# Side-chain replacements in a nanobody against an Arthrobacter DUF2283 protein

Target, a DUF2283 domain-containing protein from Arthrobacter (possibly one domain of it): MKLRVKMSRGDGAAYVNVRGGDVEDSLELSPPRGGPLEVVADVDAAGRLLGLELIGDAERALTMLREPGFWQELADGEGAAGEPFAADLRRIGATLIEAGPDAVFVLRYGD

Starting nanobody: DVQLVESGGGLVQPGGSLRLSCAASGDTKGIHVMGWYRQAPGKQRELVATIRVKGYKYYADSVKGRFTISRDNAKNTVYLQMNSLRPEDTAVYYCNARKLLEDGDMEDYWGQGTLVTVSS

A model of the two together, with the target as the first chain:
């Protein structure tokens, strides 16, 4: 599985690209620890995750993306798209943790 | 490609209002987020507000309750209504648009910027 993460330090947001497609809707997910970051999922017409944006503080977003608890709580706390959606969140978390700290990197989520 | 043209900046007194506009033209299919960033002299660029094609809006804490973002999807135009302006809102305001490509990549497009000065 390959994921794309596009982010730069100092910007107000980080975006995790999961797959290409046409954005049908955007869902606000509950941030698991509170704080200033908002988490928004872009989904296609089938409810599949296209990308995930963490908005508010890109430096904090980079840190949170590597925390196993962030992804677990996000997957457990949002069920709008059902189990395939939650499974995608858990896989994204595992992939990003393996990618390591401080990297600007491109990971692509495959079928 | 995508061209972004901002307008509406200027000089205004504290407590005043301005409305910024950003019109997108060119290959605009796939733009799913538009928004505003600002950069004051000697500071890093910061996110101000975004709006998604289906209406989700984000605002930085420093502008909540004072700024309103809106979008005319038919015109591919985004607006920033700025009320109760303060000297610390002085900055160059940049429009941003993001396209999600079919391969999952993202392209960012930026305007040239429009200056907002809040001063007596």
């Amino acid at each position: 599985m390959k994921l794309r993460v596009k982010m730069s330090r100092g910007d107000g947001a980080a975006y995790v690209n999961v797959r290409g497609g046409d954005v049908e809707d955007s869902l606000e997910l509950s941030p698991p620890r509170g704080g200033p970051l908002e988490v928004v999922a872009d989904v296609d017409a089938a409810g599949r995750l296209l990308g995930l944006e963490l908005i508010g503080d890109a430096e904090r977003a980079l840190t949170m993306l590597r925390e196993p608890g962030f992804w677990q709580e996000l997957a457990d706390g949002e069920g709008a798209a059902g189990e395939p959606f939650a499974a995608d969140l858990r896989r994204i978390g595992a992939t990003l943790i393996e990618a390591g700290p401080d990297a600007v990197f491109v990971l692509r989520y495959g079928d | 490609d995508v061209q972004l043209v901002e307008s509406g900046g200027g000089l205004v007194q504290p407590g005043g209002s301005l409305r910024l506009s950003c019109a997108a033209s060119g290959d605009t299919k796939g733009i799913h987020v538009m928004g505003w960033y600002r950069q004051a002299p000697g500071k890093q660029r910061e996110l101000v507000a975004t709006i998604r094609v289906k209406g989700y809006k984000y605002y930085a804490d420093s502008v909540k309750g004072r700024f309103t973002i809106s979008r005319d999807n038919a015109k591919n135009t985004v607006y920033l209504q700025m009320n109760s302006l303060r000297p610390e809102d002085t900055a160059v305001y940049y429009c941003n648009a993001r396209k999600l490509l079919e391969d999952g990549d993202m392209e960012d497009y930026w305007g040239q910027g429009t200056l907002v000065t809040v001063s007596s």

The site lay across the target's strands and adjoining loops. It held acidic residues (Glu28, Glu38, Asp42, Glu53), nonpolar and aromatic surface (Tyr15, Val23, Val40, Leu50, Ile55) and basic residues (Arg4, Lys6, Arg108). Numbering ran sequentially along each chain, without an antibody scheme.

All structures and outcomes were computed predictions, and none was measured at the bench. Each mutant of the binder was made from, and compared with, the best design so far, and replacements were carried forward only where stated.

1. With Leu100Asn, the complex was predicted to form more readily. In CDR3, leucine had rested against target Leu50, whereas asparagine hydrogen-bonded to the backbone of target Gly21. Binder Val53 also gained contact with target Asp25. An amide probably suited the exposed loop backbone better than a hydrocarbon did. The replacement was carried forward.

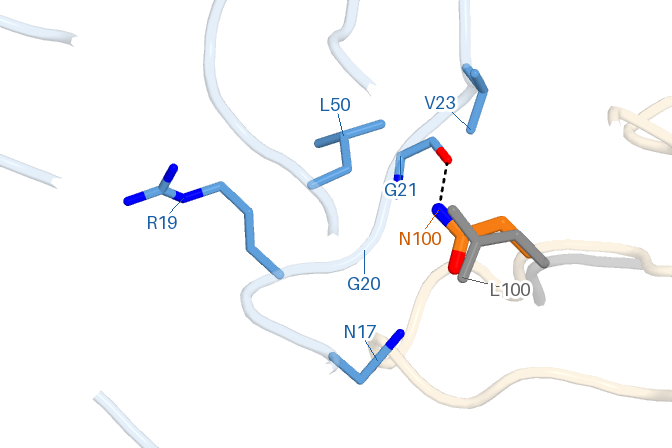
Leu100Asn near target Gly21 and Leu50, with the old side chain gray, the new one orange and target residues blue. Only one of the repeated predictions is pictured each time, with dashes for its possible hydrogen bonds; the discussion ignores those that don't recur across predictions.

2. Once Arg52Lys, Tyr56Arg and Asn100Ile were introduced, the nanobody became a far weaker predicted binder. It could not be placed reliably, so its new contacts were unknown. In CDR2, Arg52 had formed salt bridges with target Asp42 and Glu53, and Tyr56 had hydrogen-bonded to target Glu38. Isoleucine also lacked the amide with which Asn100 had reached the target backbone. No single replacement could be blamed.

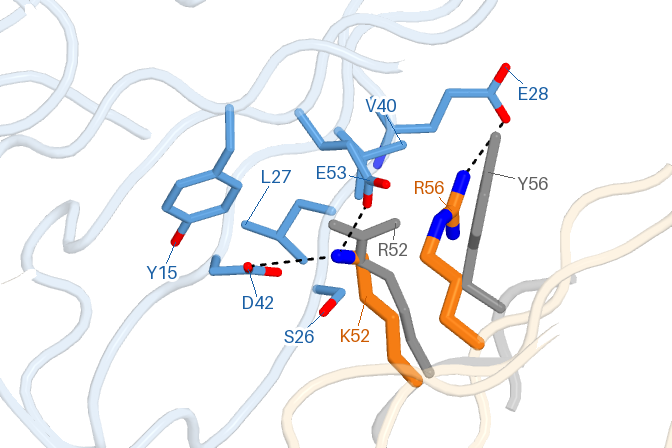
Arg52Lys and Tyr56Arg near target Glu28, Val40, Asp42 and Glu53.

3. Tyr56His yielded a looser predicted binder. Like tyrosine, histidine lay against target Glu28 and Val40 and hydrogen-bonded to Glu38. Elsewhere, binder Val53, Lys54 and Asn100 lost their respective contacts with target Asp25, Glu24 and Gly21, suggesting that the smaller ring seated the loops differently.

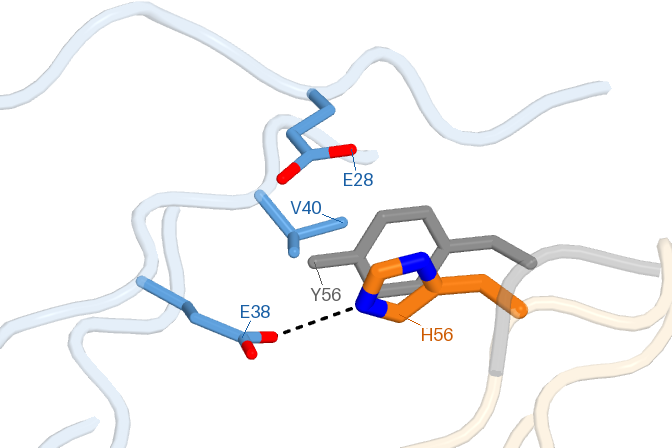
Tyr56His beside target Glu28, Glu38 and Val40.

4. Logged Asp105Glu. Predicted affinity for the target: maintained. This CDR3 aspartate had paired with target Arg4 and Lys6. Glutamate kept the Arg4 salt bridge and added packing there, which perhaps offset the loss of Lys6.

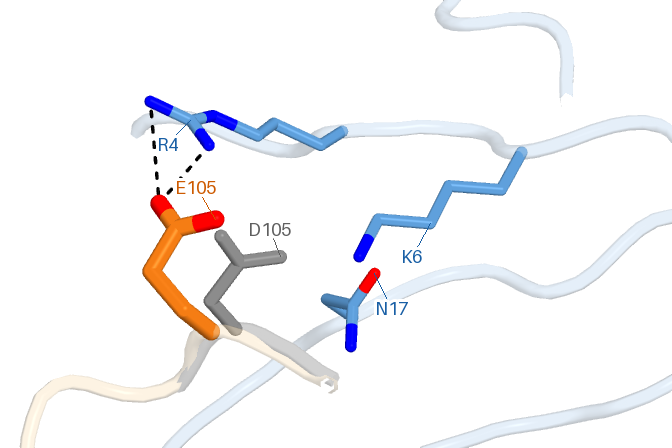
Asp105Glu beside target Arg4, Lys6 and Asn17.

5. With Arg98Pro, the complex was expected to form far less readily. Arg98, in CDR3, had made a salt bridge with target Glu53 despite the nearby positive charge of target Arg108. No dependable binding arrangement emerged for the mutant. Proline removed the charge and may also have distorted the base of the loop.

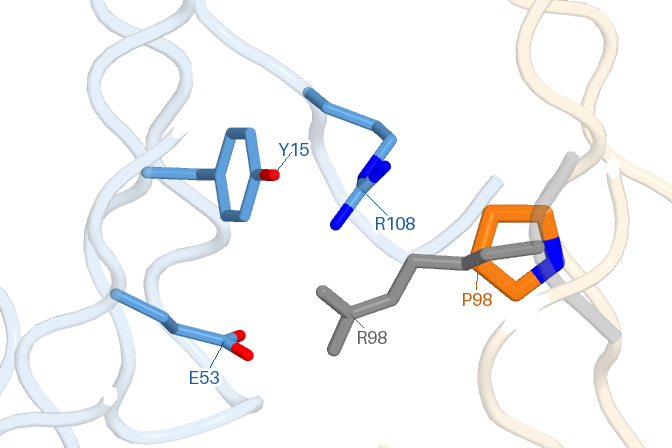
Arg98Pro laid onto the earlier design's pose, near target Tyr15, Glu53 and Arg108.

6. Once Val53Ala, Arg98Ile and Met106Ile were introduced, modelled binding became far weaker. Binder Val53 had touched target Asp25, Arg98 had paired with target Glu53, and Met106 had lain against target Lys6 and Tyr15. The mutant's placement was too uncertain to read. Loss of the Arg98 charge was a plausible cause, though not an isolated one.

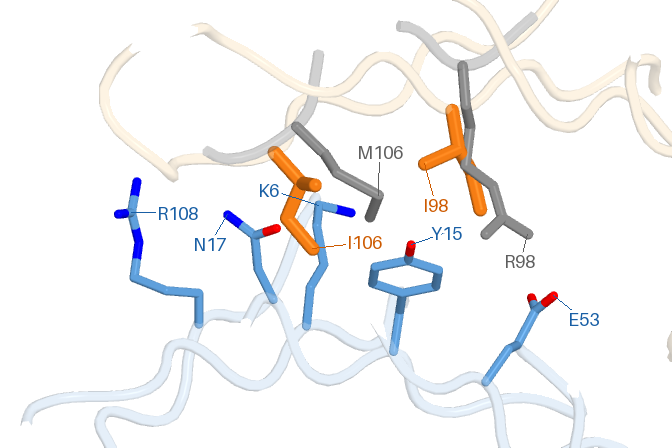
Met106Ile and Arg98Ile near target Lys6, Tyr15 and Glu53.

7. Asp108Glu yielded a binder predicted to be about equivalent to the best design so far. Either acid at this CDR3 position formed a salt bridge with target Arg108. The longer one lost packing there and approached the like charge of target Asp11, at no evident net cost.

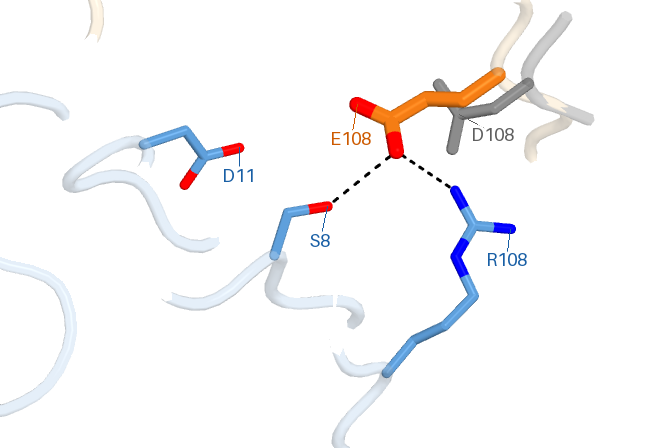
Asp108Glu near target Ser8, Asp11 and Arg108.

8. Logged Leu101Ile. Computed affinity: essentially unchanged. This CDR3 leucine had only grazed target Gly20 and Gly21, and isoleucine grazed Gly20. With so little contact, the branching of the side chain probably mattered little.

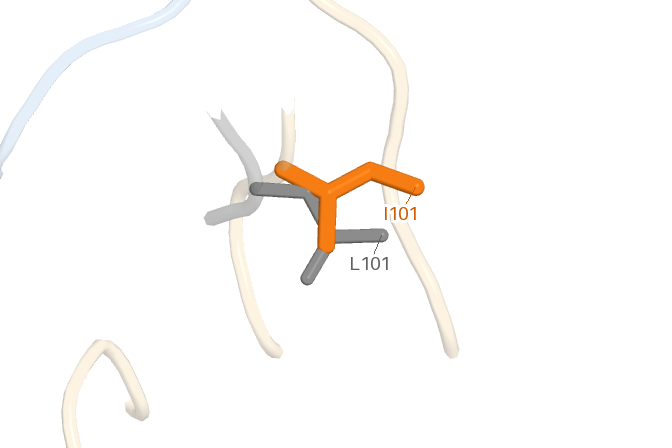
Leu101Ile, with no target residue close enough to be drawn.

9. With His32Phe, Lys54Gly and Tyr56Arg, the complex was predicted to form about as readily. In CDR1, phenylalanine gave up histidine's hydrogen bond to target Asp42 but extended its packing from target Val23 to Tyr15 and Asp42. In CDR2, Gly54 lost the salt bridge to target Glu24, while Arg56 traded the hydrogen bond to target Glu38 for a salt bridge to Glu28. Gains and losses may have cancelled.

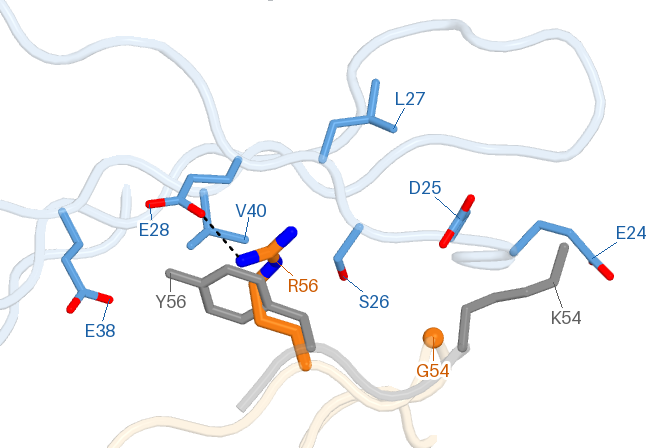
Tyr56Arg and Lys54Gly near target Glu24, Asp25, Glu28 and Glu38.

10. Once Lys54Gly and Leu101Gly were introduced, the nanobody became a tighter predicted binder. Gly54 gave up the salt bridge to target Glu24, and position 101 still only skimmed the target. Binder Val53 moved from target Asp25 to Val23, a better nonpolar match. Glycine may have let the loops settle, though neither replacement was tested alone. Both were kept.

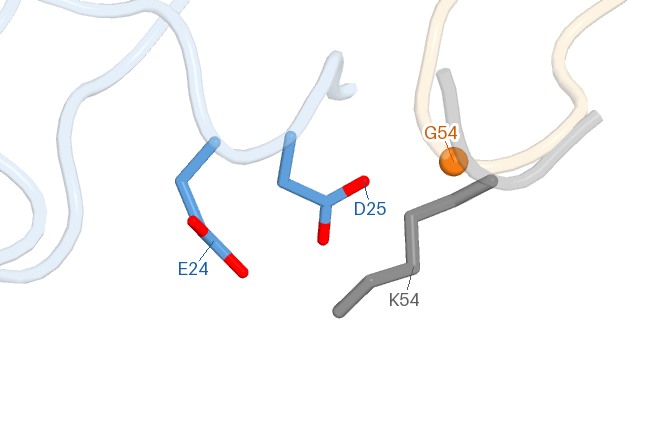
Lys54Gly beside target Glu24 and Asp25.

11. Lys29Ser, His32Phe and Met34Tyr, applied together in CDR1, yielded a tighter modelled binder. Phe32 stayed against target Val23 and replaced the hydrogen bond to Asp42 with packing. Positions 29 and 34 had no lasting target contact before or after. The larger ring may have filled the space better, but indirect effects of the other replacements remained possible. All three were carried forward.

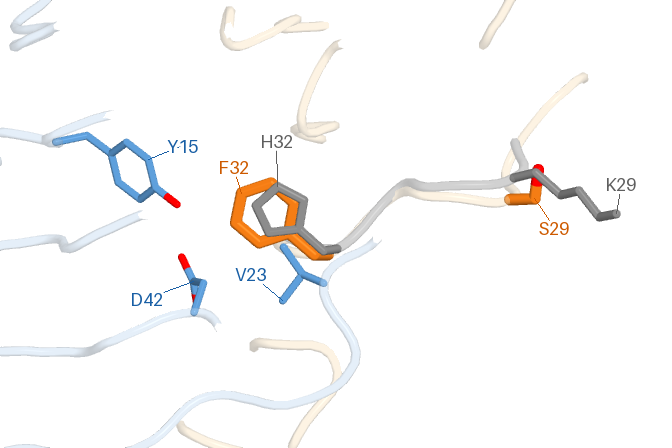
His32Phe and Lys29Ser, with target Tyr15, Val23 and Asp42.

12. Logged Gly54Lys, Gly101Leu and Glu102Tyr. Predicted affinity: worsened. Lys54 lay against target Glu24 and Asp25 without a salt bridge, and binder Val53 lost target Val23. Positions 101 and 102 remained at the fringe of the interface. This fitted a benefit from the glycines, although Glu102Tyr could have contributed.

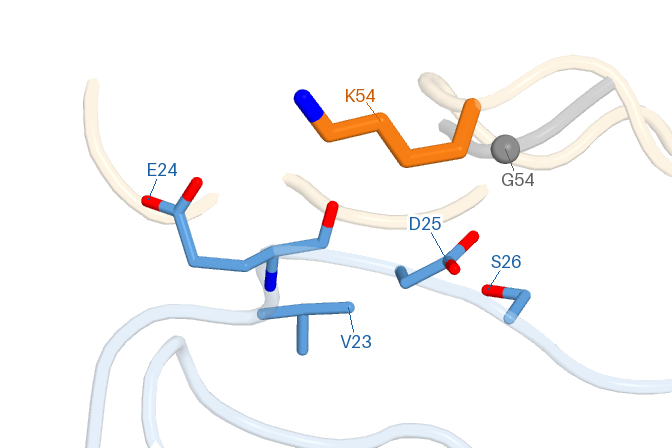
Gly54Lys near target Val23, Glu24 and Asp25.

13. With Phe32Ile and Asp103Gly, the complex was expected to form far less readily. Ile32 touched target Tyr15 and Val23 but no longer Asp42. In CDR3, position 103 exchanged a salt bridge with target Arg108 for a backbone hydrogen bond to Arg4, and binder Asn100 lost its bond to target Gly21. The missing ring, the missing charge or both could have been responsible.

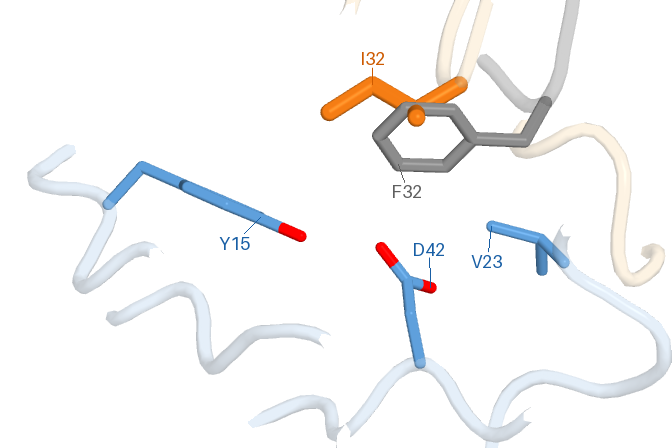
Phe32Ile beside target Tyr15, Val23 and Asp42.

14. Once Arg98Trp and Asp105Glu were introduced, predicted binding became far weaker. Tryptophan rested against target Tyr15 and Glu53 but could not make arginine's salt bridge, while Glu105 still paired with target Arg4. Asp105Glu alone had been neutral in an earlier design, so Arg98Trp was the likelier cause.

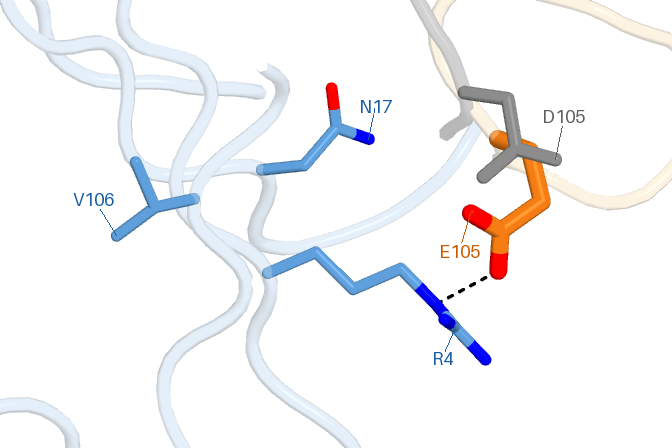
Asp105Glu near target Arg4, Asn17 and Val106.

15. Phe32Arg with Asn100Ser yielded a far looser predicted binder. The nanobody shifted on the target, and Arg32 left target Asp42 to hydrogen-bond with Tyr15, Asn17 and the backbone of Arg19 and Leu50. Ser100 bonded to target Asn17, whereas asparagine had reached the backbone of Arg19 and Gly21. The new polar contacts apparently did not make up for the altered fit.

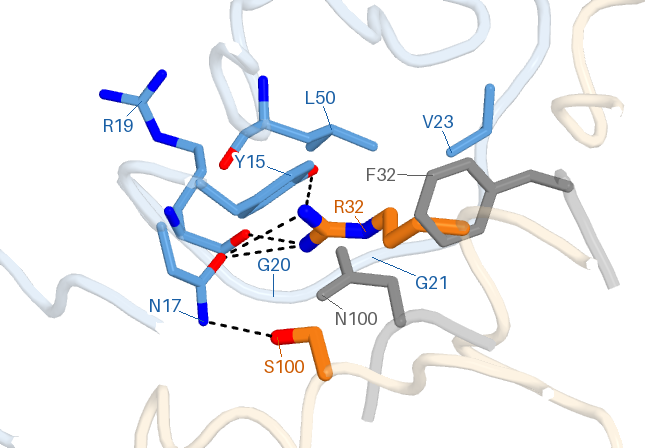
Phe32Arg and Asn100Ser near target Tyr15, Asn17, Arg19 and Gly21.

16. Logged Arg52Lys and Tyr58Thr. Modelled affinity: greatly worsened. Lys52 retained the salt bridges to target Asp42 and Glu53. Also in CDR2, Tyr58 had covered target Glu38, Ile55 and Gly56, a patch that threonine scarcely reached. The lost cover offered one explanation, although lysine may also have fitted less well than arginine's flat, branched tip.

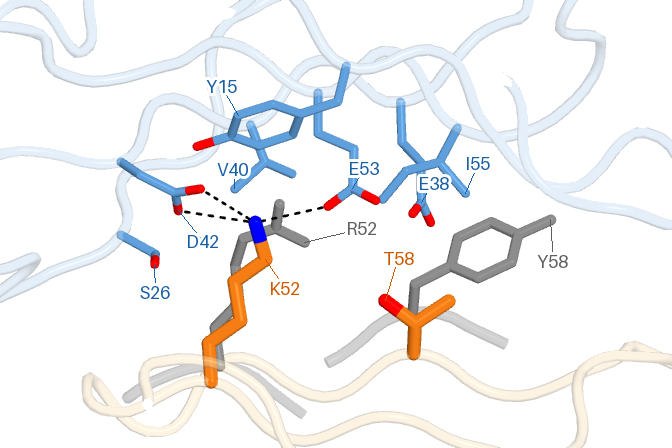
Arg52Lys and Tyr58Thr near target Glu38, Asp42, Glu53 and Ile55.

17. With Phe32Met and Arg52His, the complex was predicted to form far less readily. Met32 added contact with target Tyr15 and Leu50. His52 made hydrogen bonds to target Asp42 and Glu53 in place of salt bridges. A mostly neutral histidine probably balanced these acids poorly, though its effect was not separated from that of methionine.

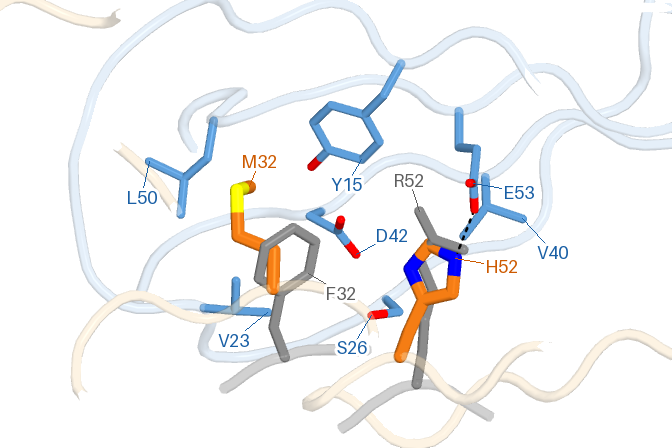
Arg52His and Phe32Met near target Tyr15, Val23, Asp42 and Glu53.

18. Once Arg98Leu was introduced, the nanobody became a weaker predicted binder. Leucine hardly reached target Glu53, so the salt bridge disappeared, and binder Asn100 lost its bond to the backbone of target Arg19. This single replacement supported a need for a long, positive side chain at position 98.

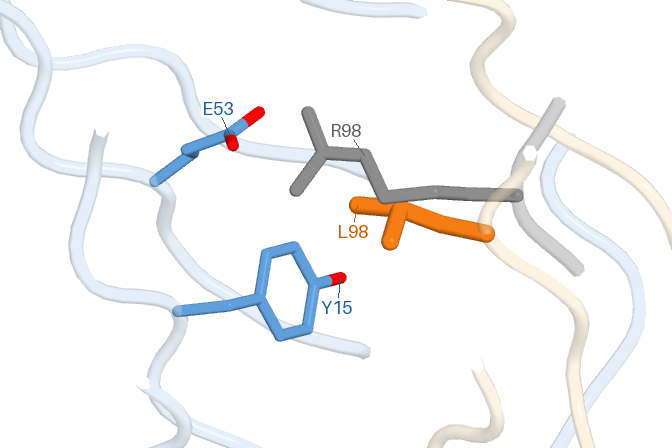
Arg98Leu beside target Tyr15 and Glu53.

19. Tyr56Phe with Tyr58Leu yielded a far looser computed binder. Phe56 stayed against target Glu28 and Val40 but lacked the hydroxyl to bond with Glu38. Leu58 kept contact with target Glu38 and Ile55 but lost Gly56. Either loss could have mattered, and added contacts from binder Asp105 and Met106 evidently did not compensate.

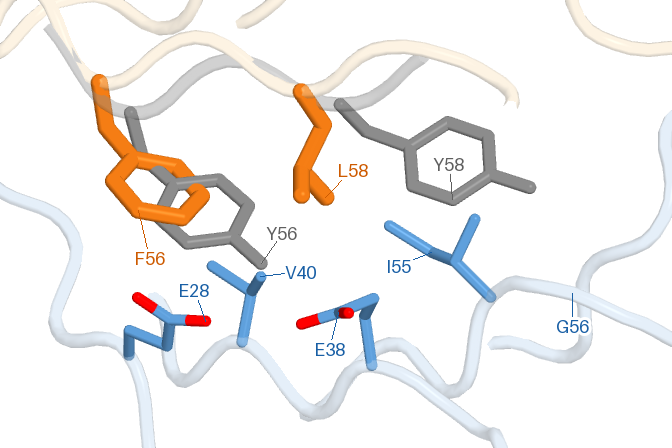
Tyr56Phe and Tyr58Leu near target Glu28, Glu38, Ile55 and Gly56.

The best design overall was mutant 11, carrying Lys29Ser, His32Phe, Met34Tyr, Lys54Gly, Leu100Asn and Leu101Gly. It was predicted to bind far better than the starting nanobody, with moderate confidence in its modelled interface.

Final sequence: DVQLVESGGGLVQPGGSLRLSCAASGDTSGIFVYGWYRQAPGKQRELVATIRVGGYKYYADSVKGRFTISRDNAKNTVYLQMNSLRPEDTAVYYCNARKNGEDGDMEDYWGQGTLVTVSS

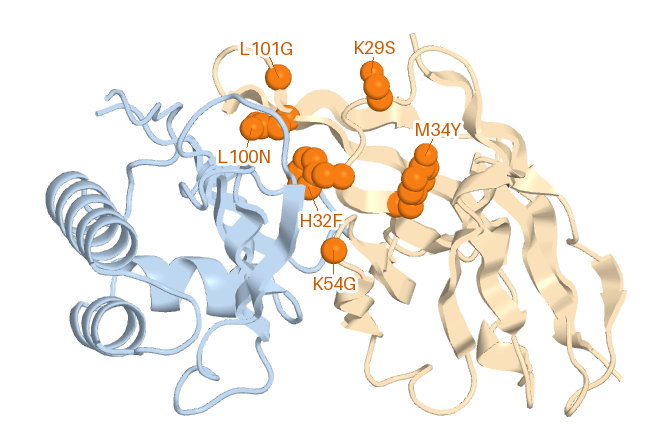
The whole final complex, with the target pale blue, the binder pale orange and side chains that differ from the start as orange spheres.

The predictions favored a binder that met the target's acids with arginines: Arg52 against target Asp42 and Glu53, and Arg98 against target Glu53. Around these they favored aromatic cover, with Phe32 on target Val23 and Asp42, Tyr56 on target Glu28 and Val40 while bonding to Glu38, and Tyr58 over target Glu38, Ile55 and Gly56. The evidence for binder positions 32, 52 and 58 came only from combined replacements.

They also favored an amide at binder position 100, facing the target's loop backbone, and glycines at 54 and 101 taken together. Acids at binder positions 103, 105 and 108 faced the target's basic residues, and either aspartate or glutamate served at 105 and 108.

The predictions disfavored uncharged residues at 98, histidine at 56, and combinations that removed Arg52 or the rings at 32 or 58. Extra contacts elsewhere did not rescue those combinations.